Interviewer: How does a small protein grip a site where exposed backbone and greasy side chains lie among charged ones? The target is the protein export chaperone SecB from Bacteroidota, and the binder is a 68-residue minibinder.

Target: MSNPSTSNIQFESFSVRESHIKFNEPGKYKINIQFTPKGYIFINLNQFHLKLDVNIKDAEDKFEIKLSTISVFTYPEEASVDEYKQSLFILNAPAIVFPYIRAYISSLTALSGMPTLTLPTLNMANLGEELKANLSEVLD

Starting binder: MGIEQRAGNIRWIIEMEWDFGGKLEITLIINIYDKDDNELETITAVTKSADEADRVLAKVEELAEELN

Designer: It has to satisfy polar groups while covering nonpolar surface. Everything we say about structures and binding comes from computation, not measurement. Each design is compared with the reference, the best so far.

Interviewer: Take p.Trp18Tyr/p.Asp54Ser. Strand residue Trp18 lies against the target's Ile31 and Leu117; helix residue Asp54 contacts its Arg102, Pro120 and Thr121. Would this design be expected to bind less well than the start?

Designer: No, far better binding is predicted, and this becomes the reference. Tyr18 keeps that packing and adds a hydrogen bond to the target's Thr118 backbone. Ser54 loses the Arg102 salt bridge but still bonds to the Thr121 backbone. Either edit could be responsible.

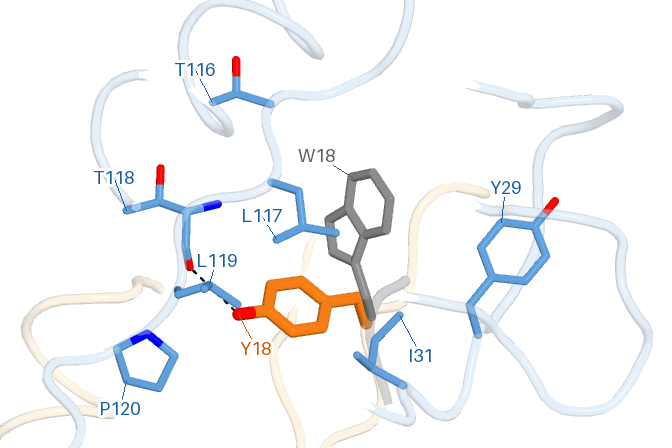
The p.Trp18Tyr edit near Ile31, Leu117 and Thr118, with the old side chain gray, the new one orange and target residues blue. Here and below, any dashes link polar atoms that lie close in one sampled model; a bond that most other predictions lack is treated as absent in the text.

Interviewer: In p.Gln5Thr/p.Arg6Thr/p.Glu15Tyr, Gln5 hydrogen-bonds to the target's Asn126, Arg6 grazes it, and Glu15 forms a salt bridge with the target's Lys30. Should I expect a boost?

Designer: No, expect a steep decline. Both threonines make little or no contact, and Tyr15 merely rests on Lys30. Losing the charge pair may contribute.

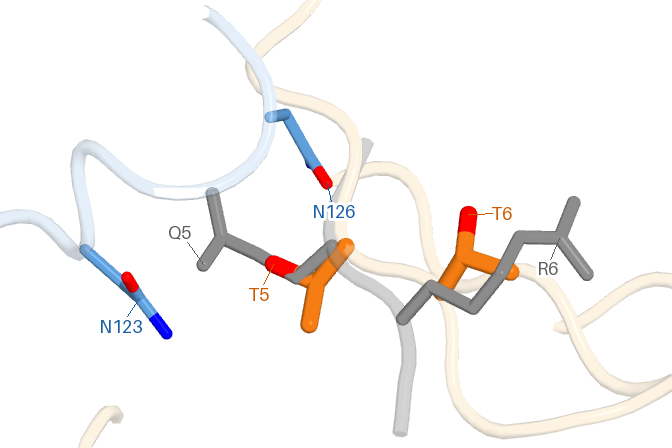
The p.Gln5Thr/p.Arg6Thr edits near the target's Asn123 and Asn126.

Interviewer: Does p.Gln5Thr/p.Phe20Leu hurt? Gln5 bonds to Asn126, and loop residue Phe20 sits against the target's Tyr29, Met114, Pro115 and Leu117.

Designer: No, predicted binding is essentially unchanged, so the reference stays. Thr5 bonds to Asn126 here, while Leu20 gives up Leu117 and reaches the target's Phe23 and Phe63. That looks like an even trade.

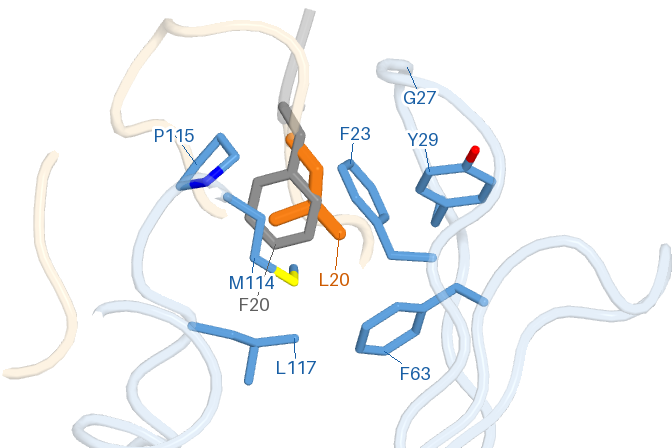
The p.Phe20Leu edit among the target's Phe23, Tyr29, Phe63 and Pro115.

Interviewer: Consider p.Arg6His/p.Leu24Val/p.Ala53Lys. Arg6 skims Asn126, loop residue Leu24 leans on the target's Pro115, and helix residue Ala53 just reaches Pro120. Would one anticipate a fall in predicted binding?

Designer: Yes, much weaker binding is predicted, with no reliable bound arrangement. A long, charged lysine might fit poorly beside Pro120, but that is only a guess.

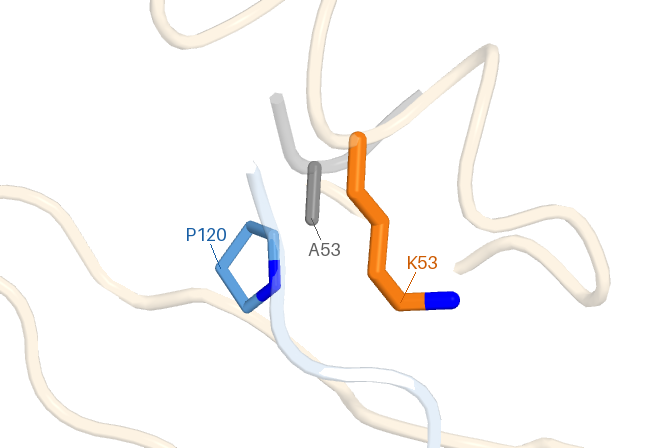
The p.Ala53Lys edit beside the target's Pro120.

Interviewer: In p.Met16Tyr/p.Glu17Gln, strand residue Met16 covers the target's Ile33 and Pro120, and Glu17 lies along its Lys28 and Lys30. Should I expect a boost?

Designer: No, expect a large decline. Tyr16 keeps methionine's contacts, while Gln17 loses Lys28. Perhaps a hydroxyl is unwelcome on that nonpolar patch, or the lysines favor a negative neighbor.

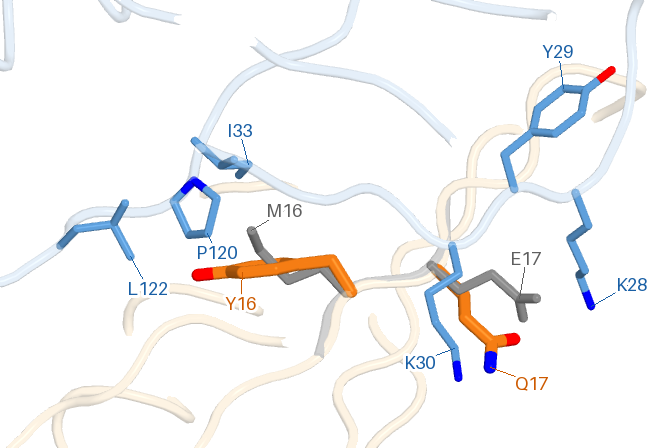
The p.Met16Tyr/p.Glu17Gln edits near the target's Lys28, Lys30, Ile33 and Pro120.

Interviewer: Does p.Glu4Val/p.Phe20Leu hurt? Glu4 makes a backbone hydrogen bond to Asn126, and Phe20 still occupies the patch around Tyr29.

Designer: No, it is predicted to help, and both edits carry forward. Leu20 again reaches Phe23 and Phe63, while Val4 hardly meets Asn126. Since leucine gave no net gain alongside Thr5, valine may matter, possibly by stabilizing the binder's strand.

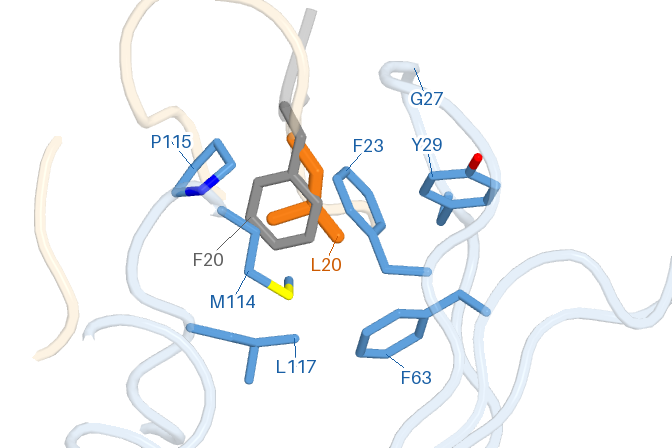
The p.Phe20Leu edit with the target's Phe23, Tyr29 and Phe63.

Interviewer: Take p.Met16Lys/p.Asp19Arg. Met16 touches the target's Ile31, Ile33 and Pro120, and Asp19 rests on its Lys28. Would this design be expected to bind less well than the reference?

Designer: Yes, predicted binding is far weaker, and no dependable complex emerges. Lysine would bring charge onto a greasy surface, and arginine could repel Lys28.

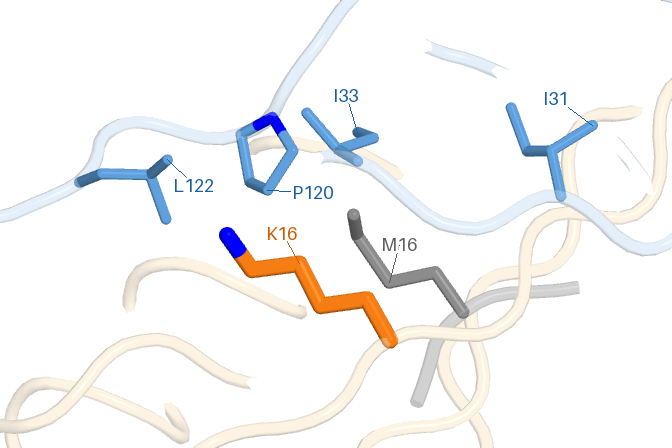
The p.Met16Lys edit near the target's Ile31, Ile33 and Pro120.

Interviewer: With p.Tyr18Trp/p.Ser54Asp, the starting residues return. Tyr18 and Ser54 bond to the target's backbone at Thr118 and Thr121, respectively. Should I expect a boost?

Designer: No, expect a sharp decline. Asp54 regains the Arg102 salt bridge, but Trp18 lacks the Thr118 bond, and the binder's Glu61 loses its bond to the target's Asn123. This supports the tyrosine and serine pair without separating them.

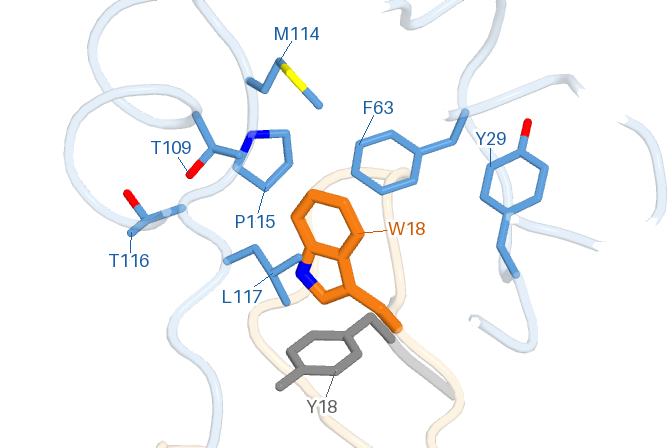
The p.Tyr18Trp edit near the target's Tyr29, Phe63, Met114 and Leu117.

Interviewer: Does p.Leu20Asn/p.Ala53Val hurt? Leu20 nestles among Phe23, Tyr29, Phe63 and Pro115, and Ala53 brushes Pro120.

Designer: Yes, it hurts predicted binding badly, leaving no trustworthy pose. A polar amide probably suits that aromatic pocket poorly, though valine could also crowd Pro120.

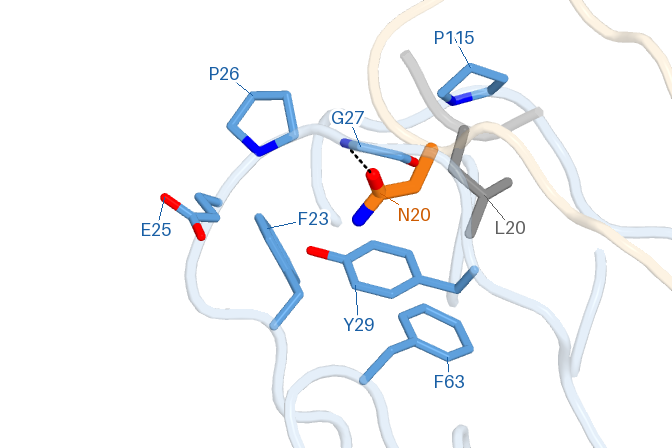
The p.Leu20Asn edit among the target's Phe23, Tyr29, Phe63 and Pro115.

Interviewer: Consider p.Tyr18Trp/p.Leu20Phe/p.Leu24Lys. Tyr18 bonds to Thr118, Leu20 fills the aromatic pocket, and Leu24 now grazes the target's Thr116. Would one anticipate a fall in predicted binding?

Designer: Yes, much weaker binding is predicted. Trp18 loses Ile31 and Thr118, Phe20 misses Phe23, and Lys24 finds no stable partner. The larger rings may fit less well together.

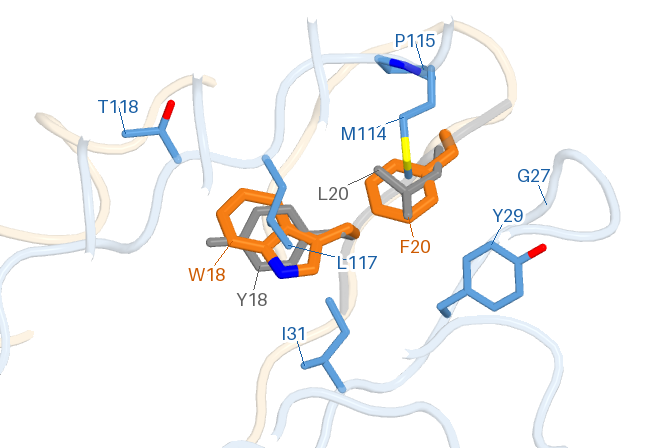
The p.Tyr18Trp/p.Leu20Phe edits near the target's Tyr29, Ile31, Pro115 and Leu117.

Interviewer: In p.Gln5His/p.Leu24Ser/p.Ser54Met, Gln5 bonds to Asn126, Leu24 skims Thr116, and Ser54 bonds to the Thr121 backbone. Should I expect a boost?

Designer: No, expect a large drop. His5 rests on Asn123, Ser24 makes no lasting contact, and Met54 lies against Thr121 without bonding. Glu61 also releases Asn123, so lost hydrogen bonds are a plausible cause.

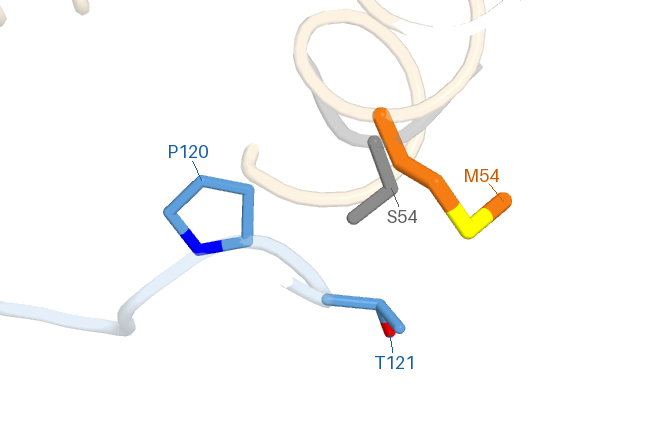
The p.Ser54Met edit beside the target's Pro120 and Thr121.

Interviewer: Does p.Glu17Arg/p.Ala53Gly hurt? Glu17 spans the target's Lys28, Tyr29 and Lys30, and Ala53 lightly touches Pro120.

Designer: Yes, the predicted harm is large. Arg17 retains only Lys30, and Gly53 still brushes Pro120. Arginine likely meets repulsion from the lysines, while glycine may loosen the helix.

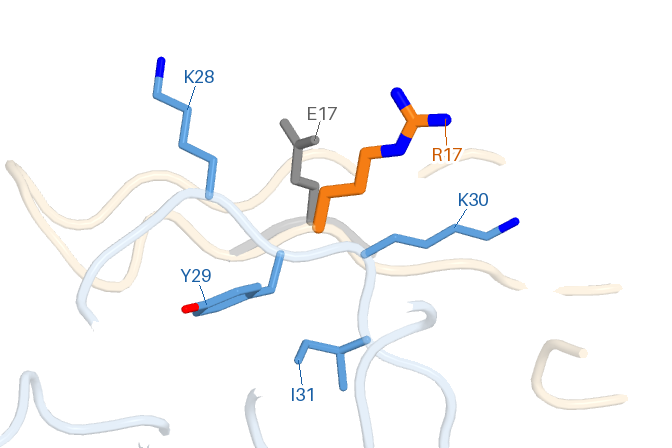
The p.Glu17Arg edit near the target's Lys28, Tyr29 and Lys30.

Interviewer: Take p.Met1Asn/p.Met16Phe/p.Leu24Arg. Met1 grazes the target's Asn32, Met16 covers Ile31, Ile33 and Pro120, and Leu24 skims Thr116. Would this design be expected to bind less well than the reference?

Designer: No, better binding is predicted, and this becomes the reference. Asn1 remains peripheral, Phe16 keeps methionine's partners, and Arg24 settles on Pro115. A ring without tyrosine's hydroxyl may suit the nonpolar patch, though no edit earns the credit alone.

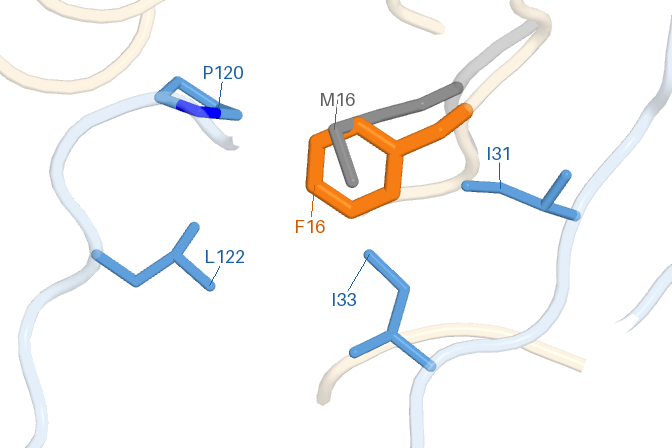
The p.Met16Phe edit near the target's Ile31, Ile33 and Pro120.

Interviewer: In p.Glu15Tyr/p.Asp19Glu/p.Leu57Trp, Glu15 pairs with Lys30, Asp19 touches Lys28, and helix residue Leu57 rests on Pro120. Should I expect a boost?

Designer: No, expect a steep decline, with no convincing placement on the target. Tyrosine again removes the charge opposite Lys30, and tryptophan may be too bulky beside Pro120.

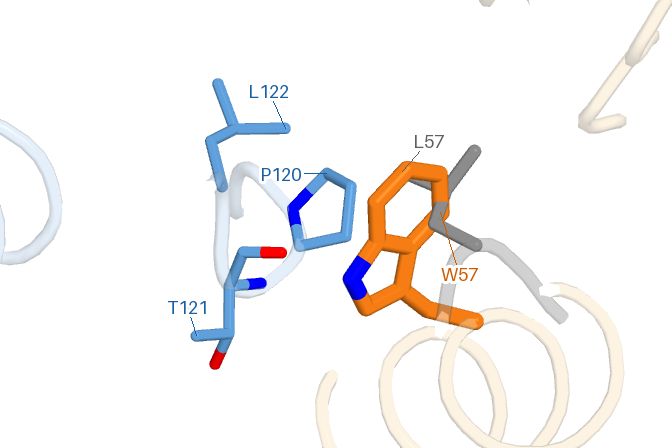
The p.Leu57Trp edit near the target's Pro120, Thr121 and Leu122.

Interviewer: Does p.Tyr18Trp/p.Leu20Phe hurt here? Tyr18 bonds to Thr118, and Leu20 now also touches Met114 and Leu117 in its pocket.

Designer: Yes, it hurts predicted binding, though not drastically. Phe20 keeps all of leucine's partners, while Trp18 gains Pro120 but loses Thr118. The missing hydrogen bond is a reasonable suspect.

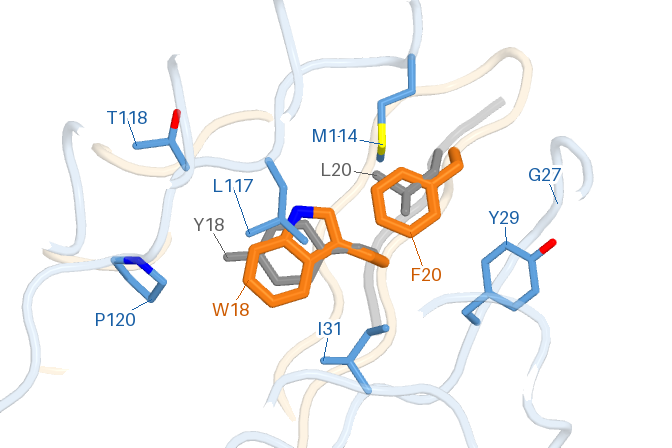
The p.Tyr18Trp/p.Leu20Phe edits near the target's Tyr29, Leu117, Thr118 and Pro120.

Interviewer: Consider p.Leu20Ile/p.Ala53Lys. Leu20 sits in the aromatic pocket, and Ala53 now presses on Pro120. Would one anticipate a fall in predicted binding?

Designer: Yes, far weaker binding is predicted, and the pose is uncertain. Lys53 accompanied such a result before, so it may be responsible, although isoleucine's branching could also misfit.

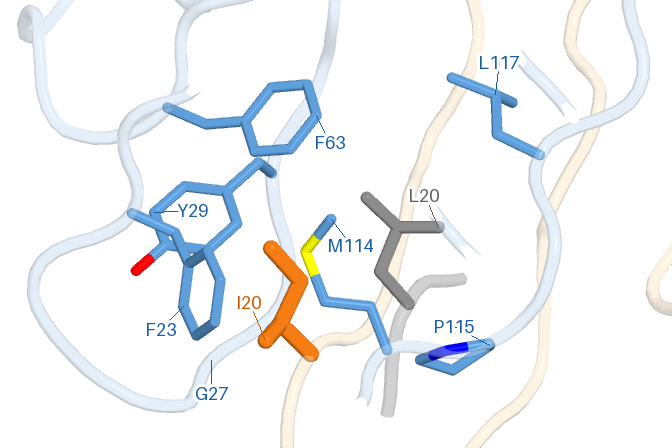
The p.Leu20Ile edit among the target's Phe23, Tyr29, Phe63 and Pro115.

Interviewer: Which design comes out best overall?

Designer: The one carrying p.Met1Asn/p.Glu4Val/p.Met16Phe/p.Trp18Tyr/p.Phe20Leu/p.Leu24Arg/p.Asp54Ser. It is predicted to bind far better than the start, with a confidently modelled interface.

Its sequence: NGIVQRAGNIRWIIEFEYDLGGKREITLIINIYDKDDNELETITAVTKSADEASRVLAKVEELAEELN

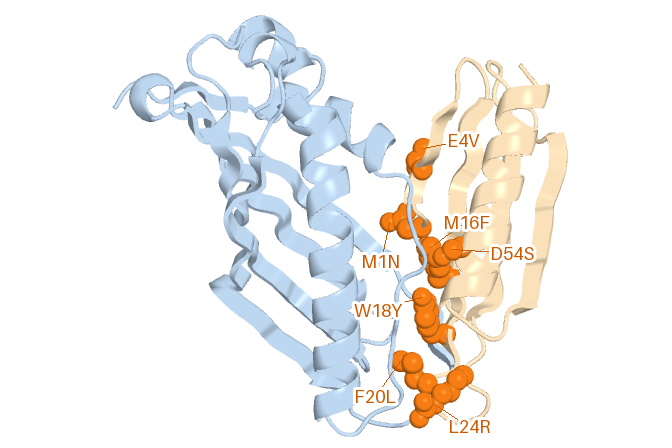
The whole final complex, with the target pale blue, the binder pale orange and side chains that differ from the start as orange spheres.

Interviewer: What does this target want from a binder?

Designer: The predictions favor an edge whose backbone, at binder positions 16, 18 and 20, pairs with the target's Ile31, Tyr29 and Gly27. Along it they favor nonpolar phenylalanine at 16, tyrosine at 18 to reach the Thr118 backbone, and leucine at 20 for the aromatic pocket. Acidic residues at 15, 17 and 19 complement the target's Lys28 and Lys30. On the helix, they favor alanine at 53 and leucine at 57 against Pro120, with serine at 54 bonding to Thr121.

They disfavor polar groups at 16 or 20, positive charge facing the lysines, tryptophan at 18, and added bulk or glycine on that helix face. Because the edits came in groups, each preference remains an inference.